A glutamate followed directly by an isoleucine is the most distinctive feature of this site: a negative charge at the edge of a largely greasy helical surface. The target is the DUF7669 domain-containing protein from Methanoculleus, and the binder is a nanobody. Structures and outcomes alike were computed, each effect being read from how a structure prediction model scored the interface, and nothing was measured.

Target sequence: MVMVTHREILHAARLLVEITGNNEFTPEEIIVVLKCAGSSHPETDIRTEMRRCSVDSPKHHYTTYDYFEDIGRGRYRLIEKGL

Starting nanobody sequence: QVQLVESGGGPVEAGGSLRLSCAASGRISSDTLFAWFRQAPGKEREFLSVLSWDGGRTSIADSVKGRFTMSRDPAKITVYLQMNGLKPEDTAVYYCAAARSKRRLARFLRGEADDWGQGTQVTVSS

Structure prediction before any mutation:
Amino acid sequence: MVMVTHREILHAARLLVEITGNNEFTPEEIIVVLKCAGSSHPETDIRTEMRRCSVDSPKHHYTTYDYFEDIGRGRYRLIEKGL
Amino acid sequence: QVQLVESGGGPVEAGGSLRLSCAASGRISSDTLFAWFRQAPGKEREFLSVLSWDGGRTSIADSVKGRFTMSRDPAKITVYLQMNGLKPEDTAVYYCAAARSKRRLARFLRGEADDWGQGTQVTVSS
């Protein structure tokens, strides 16, 4: 099984923001976009990778990317490198 | 309410092309989304593409990427699905759908549309 990439998640987030005009989204929305694009990745893998790409997450470390900020209540936004 | 009328379906030989049209009327705003779905006999409805009416930005499913393109004509209030390189597995009823708010995007992609067209049959022979 191929791990979900940070690029796939970033692309989904950018699509959501661009279509809705609102820089705020949930992991559930990312999962729907990825599944509609044909992803077979488990939801748990997608959620984990989102957290790894969030600058304020305990799962964030030197091998991840600074795309997201956790803004509370299960919501995220794109930040500088994700924009 | 948005009224949607699809056209342009029909029989086509493998490798051929078709352009589907979805003429729209009613309450259409900068917040309206349009989408194409298809449903083959005995299969679940499949998302193909989505378009934001404001600005005309689109996204397309990986299964048809490179072959299908969604577009619009704002003057005619019409969205299109250009289908190239058609294969027998593309045989299905194709539906146009609308969502009245961009905030419903994720639900819309799952097939929870506010309005649906009647569908147009595409049949691809080998």
């Amino acid at each position: 099984m191929v791990m979900v990439t940070h690029r796939e998640i970033l692309h989904a987030a950018r699509l959501l923001v661009e279509i809705t005009g609102n820089n705020e989204f949930t992991p559930e929305e990312i999962i729907v976009v990825l599944k509609c694009a044909g992803s077979s990745h488990p939801e748990t893998d997608i959620r984990t990778e989102m957290r790894r790409c969030s600058v304020d997450s305990p799962k964030h470390h030197y091998t991840t990317y600074d795309y997201f900020e956790d803004i509370g209540r299960g919501r995220y936004r794109l930040i500088e490198k994700g924009l | 309410q948005v009224q949607l009328v699809e056209s342009g379906g029909g029989p086509v030989e493998a490798g051929g092309s078709l352009r589907l049209s979805c003429a729209a009327s009613g309450r259409i705003s900068s917040d309206t989304l349009f989408a194409w779905f298809r449903q083959a006999p005995g299969k679940e409805r499949e998302f193909l593409s989505v378009l934001s009416w404001d600005g005309g930005r689109t996204s397309i499913a990986d299964s048809v990427k490179g072959r299908f393109t969604m577009s619009r004509d704002p003057a005619k209030i019409t969205v299109y699905l250009q289908m190239n390189g058609l294969k027998p597995e593309d045989t299905a009823v194709y539906y146009c759908a609308a969502a009245r708010s961009k905030r419903r995007l994720a639900r819309f992609l799952r097939g929870e549309a506010d309005d649906w067209g009647q569908g147009t049959q595409v049949t691809v022979s080998s």

Residues are counted sequentially along each chain, not by an antibody numbering scheme. On the target, the pair is E18 and I19. Around it lie L15, L16 and T20, the loop residues G21 and N22, and a second helical stretch with E29, V32, V33 and C36. In the starting nanobody, R57 formed a salt bridge with E18, L33 and S52 packed against I19, and L105 covered L16, I19 and T20. A106 sat against E29 and V32, while L109 reached V33 and C36.

The first candidate combined S52I + S59K + K102M. In the starting design, S52 touched I19, S59 touched L15 and K102 lay against T20. Predicted binding was reduced, so the start remained the running best. The model gave no reliable placement for the new side chains. One possible reason is that K59 put a charge beside greasy L15, but the three replacements were not separated.

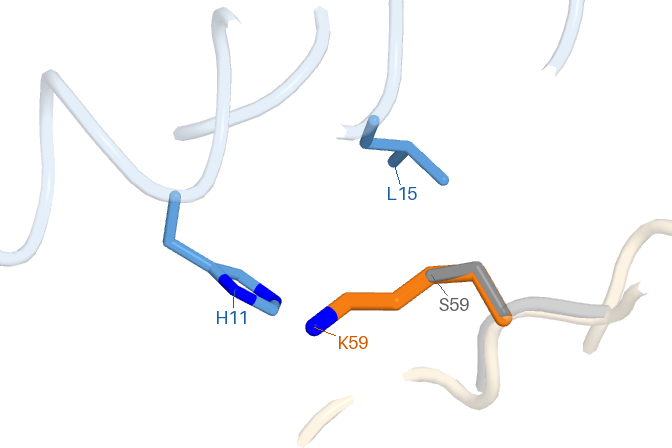
S59K (old side chain gray, new one orange) laid onto the earlier pose, near H11 and L15 of the target (blue). Only one of the repeated predictions is pictured each time, with dashes for its possible hydrogen bonds; a bond that most other predictions lack is treated as absent in the text.

Next came D31N + S101D + A106R. Neither D31 nor S101 had a steady contact with the target; A106 packed against E29 and V32. The modelled interaction got weaker, and the running best was kept. No contacts could be read with confidence. Arginine is much larger than alanine, which may have disturbed the packing near V32, though the other two changes could have contributed.

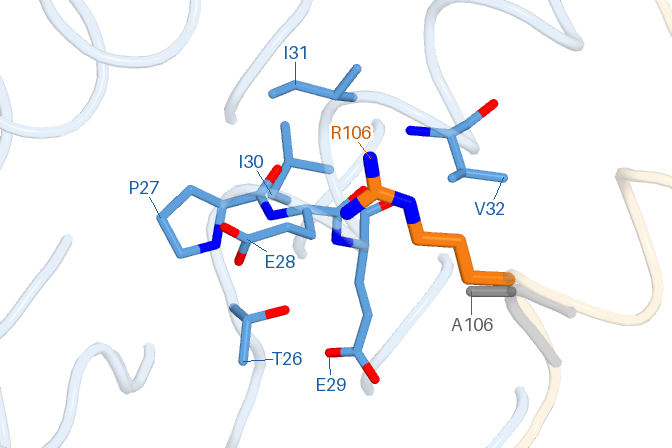
A106R laid onto the earlier pose, with target residues from T26 to V32, including E29.

S52M + K102Y + A106W placed larger or greasier side chains at three contact positions: S52 against I19, K102 against T20, and A106 against E29 and V32. This candidate was predicted to weaken binding, and the starting design stayed in place. Its interface was not resolved reliably. The bulk of W106 is a plausible problem, but the trial could not single it out.

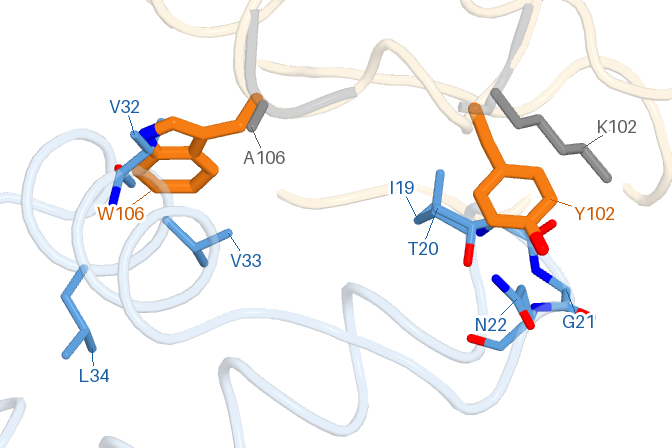
A106W and K102Y laid onto the earlier pose, near I19, T20, N22, V32 and V33 of the target.

K102R + R103L changed two neighbors in CDR3. K102 had packed on T20, while R103 had no steady contact. The modelled interaction got far stronger, and this candidate became the running best. R102 now packed on I19 and T20, and its side chain hydrogen-bonded to the backbone of T20. L103 packed on N22, and D62 gained a backbone-to-backbone hydrogen bond with A37. Arginine's capacity for several hydrogen bonds probably helped, although the pair was tested only together.

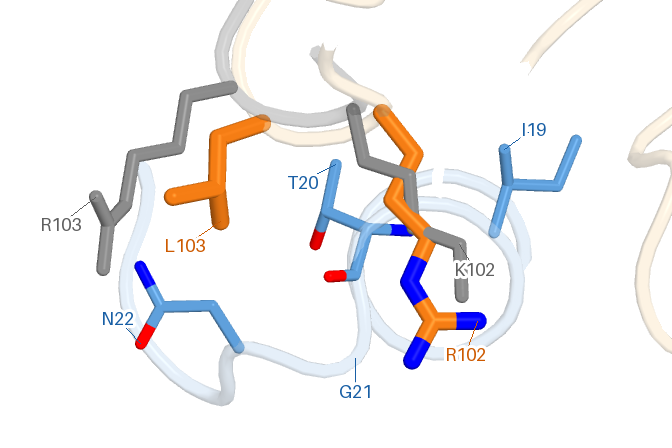
K102R and R103L beside I19, T20, G21 and N22 of the target.

S59L + L109W was built on that new version. S59 touched L15, and L109 packed against V32, V33 and C36. Predicted binding was greatly reduced, so the candidate was set aside. L59 now met C36 instead of L15, and W109 kept V32 and C36 but lost V33. Contacts from L105 to L16 and from A106 to E29 also disappeared, while D62 shifted its backbone hydrogen bond from A37 to C36 and touched G38. The larger tryptophan may have forced some of this rearrangement.

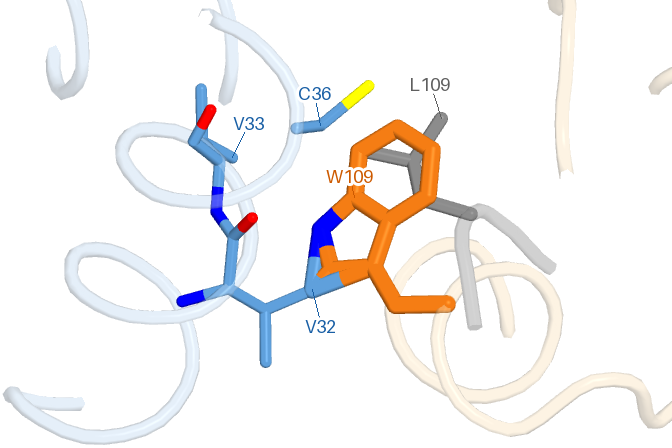
L109W against V32, V33 and C36 of the target.

L33A + G55D + L103R altered two contact residues and one that had no steady contact, G55. L33 packed on I19 and L103 on N22. The candidate was predicted to weaken binding by a large margin, and the running best did not change. The model offered no trustworthy new contacts. Alanine offers less greasy surface than leucine for I19, a likely part of the loss, but not one that this trial isolates.

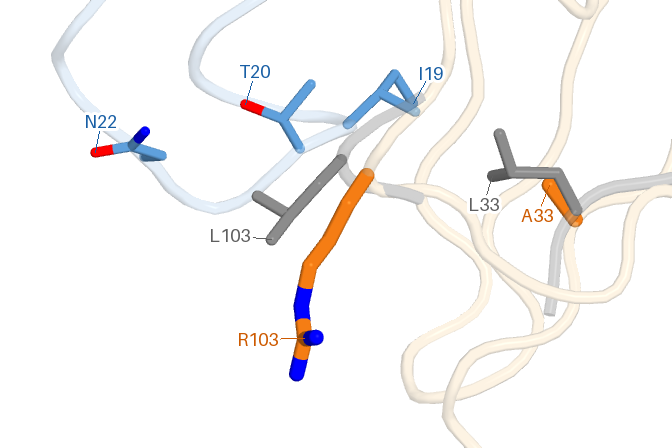
L103R and L33A near I19, T20 and N22 of the target.

S101N + L105F paired a residue without steady contact, S101, with one central to the interface: L105 packed on L16, I19 and T20. Predicted binding was improved, and the candidate was carried forward. N101 still had no steady contact. F105 covered L15, L16 and I19, exchanging T20 for L15. Its larger aromatic face probably suited this greasy patch, though N101 was never tested apart from it.

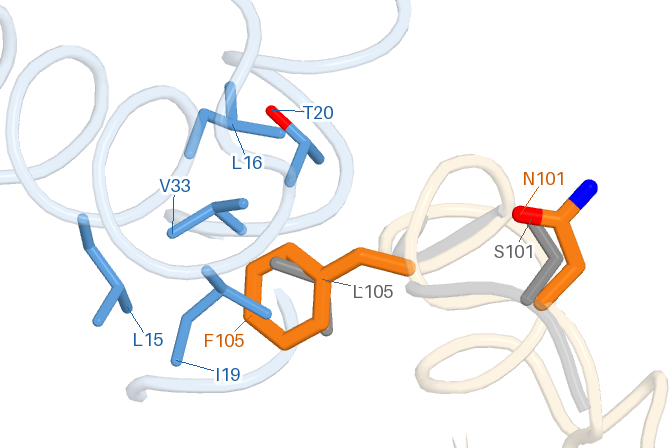
L105F and S101N, with L15, L16, I19, T20 and V33 of the target.

S59A + A106T made two modest changes in size. S59 touched L15, and A106 touched E29 and V32. The modelled interaction got weaker, leaving the running best in place. Yet A59 and T106 kept those same contacts, and R102 regained packing on I19. The contacts therefore do not explain the loss.

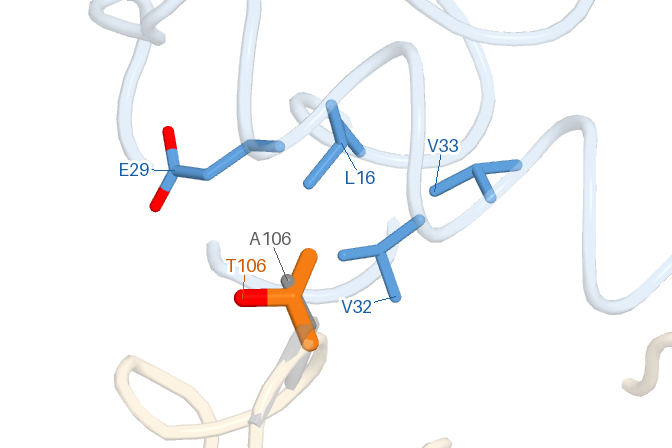
A106T near L16, E29, V32 and V33 of the target.

S52R + R104Y followed. S52 made only marginal contact with I19, and R104 had no steady contact. Predicted binding was essentially unchanged, and the candidate was not carried forward. The side chain of R52 hydrogen-bonded to the backbone of E18 and packed on I19, while Y104 remained without steady contact. D62 lost its contacts with A37, and L103 no longer touched T20. These losses may have offset what R52 gained.

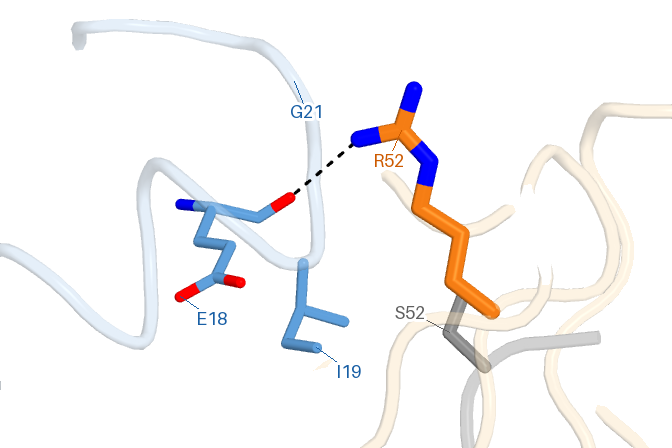
S52R near E18, I19 and G21 of the target.

R57E + S59N + F105P changed three contact residues. R57 packed on E18 and held a salt bridge with it, S59 touched L15, and F105 covered L15, L16 and I19. The modelled interaction got far weaker, so the running best stood. No new arrangement was reliable. E57 would have set negative charge against negative E18, a likely handicap, but proline at 105 also removed the aromatic ring.

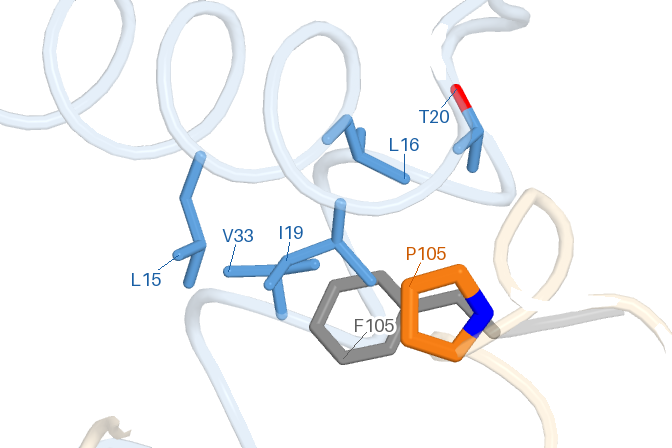
F105P laid onto the earlier pose, near L15, L16, I19, T20 and V33 of the target.

S59R + F105A again altered the side chains next to L15, with F105 also covering L16 and I19. Predicted binding was reduced sharply, and the candidate was dropped. Its contacts could not be assigned confidently. Alanine is far smaller than phenylalanine and could cover less of the greasy patch, which may account for part of the loss.

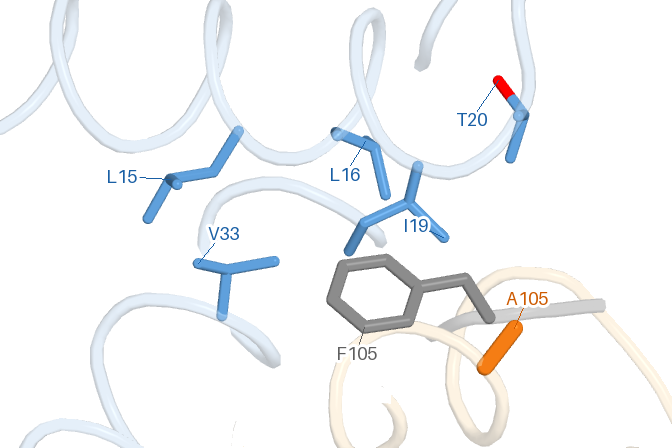
F105A with L15, L16, I19, T20 and V33 of the target.

R102L + F105L + A106R replaced three CDR3 contacts: R102 on T20, F105 on L15, L16 and I19, and A106 on E29 and V32. It was predicted to weaken binding greatly, and the running best was retained. The new interface remained unresolved. L102 could not reproduce arginine's side-chain hydrogen bonding, one plausible cost among three simultaneous changes.

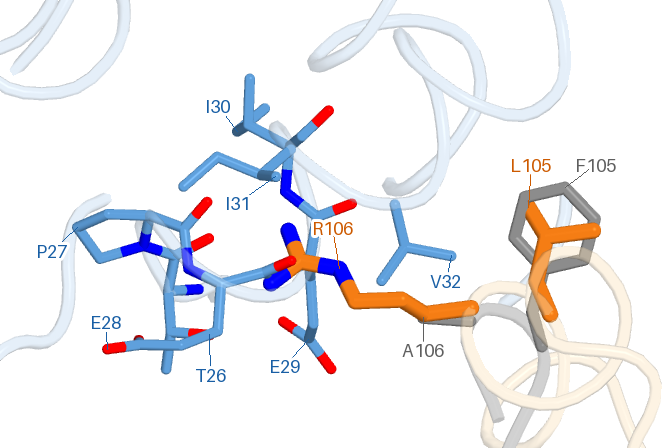
F105L and A106R laid onto the earlier pose, near T26 to V32 of the target.

S59Y + L103H + A106K changed S59 beside L15, L103 beside T20, and A106 beside E29 and V32. The modelled interaction became much weaker, so nothing was carried forward. No replacement had a dependable contact. All three brought in a more polar or larger side chain, but the trial does not show which mattered.

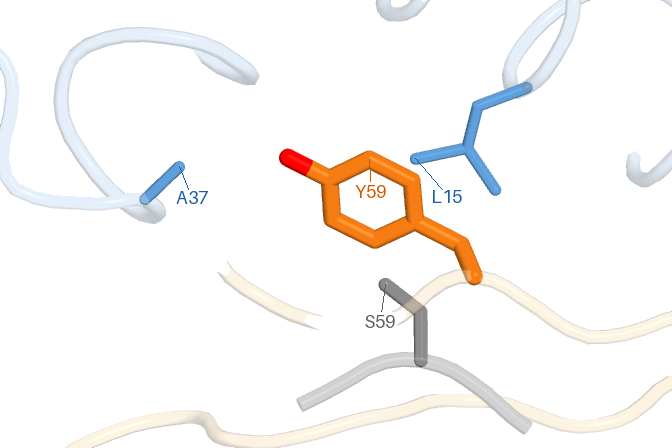
S59Y near L15 and A37 of the target.

S52R + R102A + F105I brought back R52 at a position with marginal contact to I19. R102 packed on T20, and F105 on L15, L16 and I19. Predicted binding fell by a large margin, and the running best was kept. The contacts were not reliable enough to interpret. A102 lacked arginine's charge and reach, while I105 lacked an aromatic ring; either could have contributed.

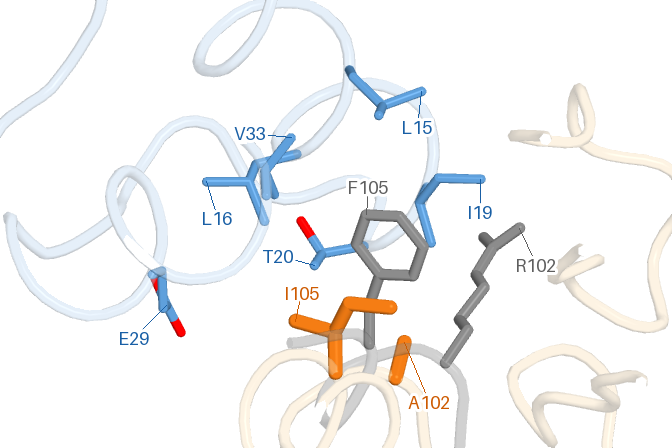
F105I and R102A near L15, L16, I19, T20, E29 and V33 of the target.

S52T + A99I + R104Y joined one interface edge residue to two without steady contact, A99 and R104. S52 barely met I19. Predicted binding was strengthened, and this candidate became the running best. T52 packed on I19, as did V50, and the side chain of R102 gained hydrogen bonds to the backbone of E18 and I19. S59 lost L15, and D62 lost A37. I99 and Y104 still had no steady contact. Threonine's extra methyl group may have helped at I19, but the three changes were not separated.

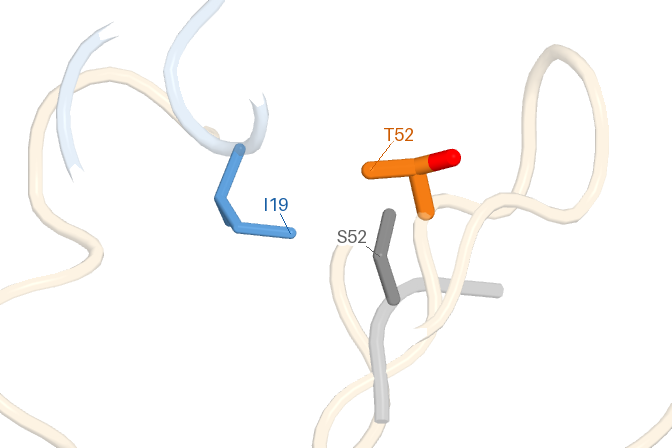
S52T beside I19 of the target.

L103I + L109I exchanged leucine for its isomer at two positions. L103 packed on N22, and L109 on V32, V33 and C36. The candidate was predicted to weaken binding greatly and was not kept. I109 held all three contacts, whereas I103 lost N22 and only grazed T20. Losing N22 may have contributed, but the contacts alone do not account for so large a drop.

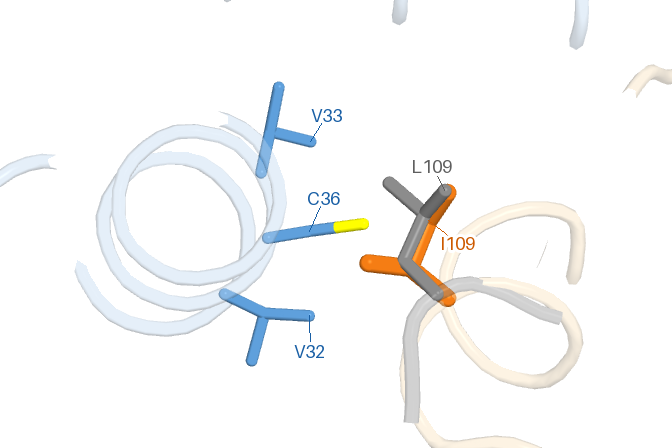
L109I against V32, V33 and C36 of the target.

R100P + R102L + A106R followed. R100 had no steady contact. The side chain of R102 hydrogen-bonded to the backbone of E18, I19 and T20 and packed on T20, while A106 only brushed E29 and V32. Predicted binding was much reduced, and the running best stayed put. No confident contacts emerged. L102 could not supply those side-chain hydrogen bonds, a probable loss, although P100 and R106 were present too.

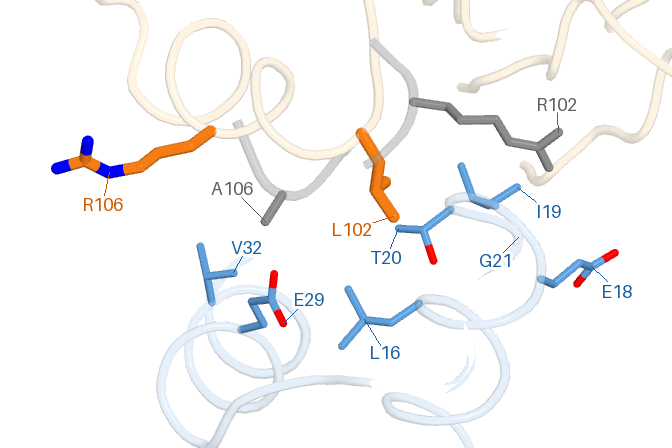
R102L and A106R laid onto the earlier pose, near E18, I19, T20, E29 and V32 of the target.

L33K + F105L + L109F changed three packing residues: L33 on I19, F105 on L15, L16 and I19, and L109 on V32, V33 and C36. The modelled interaction got far weaker, and the candidate was rejected. Its new contacts were uncertain. A charged K33 facing greasy I19 was probably unfavorable, but the other two replacements may also have mattered.

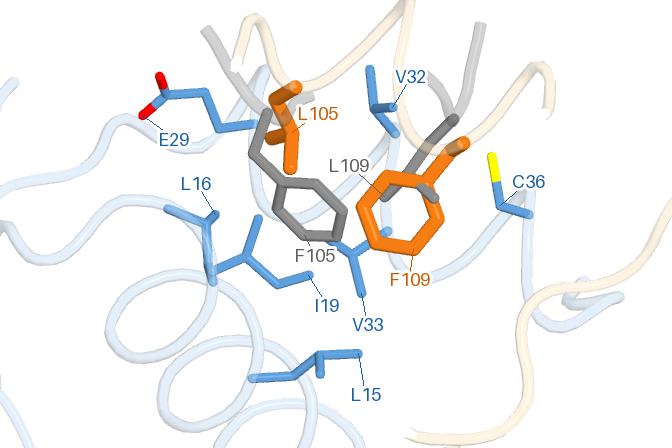
L109F and F105L near L15, L16, I19, V32, V33 and C36 of the target.

The overall best was therefore the candidate with S52T + A99I + R104Y, built on the earlier K102R + R103L and S101N + L105F. Its predicted binding was far stronger than the start's, with a confidently modelled interface.

Final nanobody sequence: QVQLVESGGGPVEAGGSLRLSCAASGRISSDTLFAWFRQAPGKEREFLSVLTWDGGRTSIADSVKGRFTMSRDPAKITVYLQMNGLKPEDTAVYYCAAIRNRLYFARFLRGEADDWGQGTQVTVSS

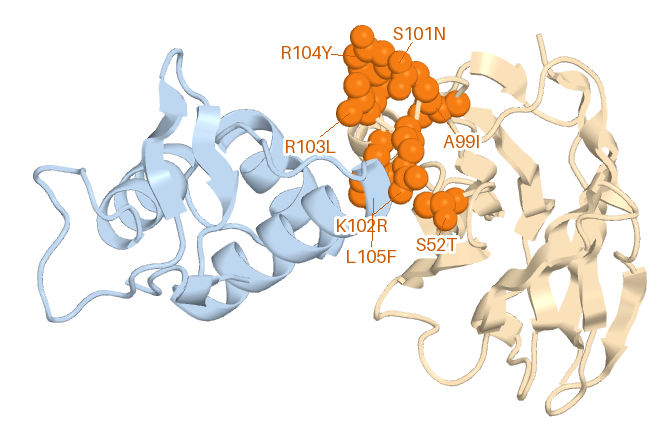
The whole final complex, with the target pale blue, the binder pale orange and the side chains that differ from the start as orange spheres.

The predictions favor a binder that joins greasy CDR3 packing to an arginine reaching the backbone of E18, I19 and T20. R102 fills that second role; every candidate that replaced it with leucine or alanine fared far worse, always alongside other changes. At 105, a large aromatic side chain is favored over L15, L16 and I19. Leucine also served there in the start, but all departures from F105 came in losing combinations.

L109 is best left as leucine against V32, V33 and C36: tryptophan, isoleucine and phenylalanine all appeared in much weaker candidates. L103 suits N22, and L33 suits I19, with the same caution about combined edits. At 52, threonine is the favored choice beside I19; arginine was neutral in one combination and part of a large loss in another.

Small side chains look safest at 59 and 106, since no tested replacement at either came with a gain, although even S59A + A106T lost ground without an obvious contact-based reason. A negative charge at 57, facing E18, is best avoided. The R57 salt bridge was present in the start but is not among the final design's confident contacts, so its importance remains uncertain.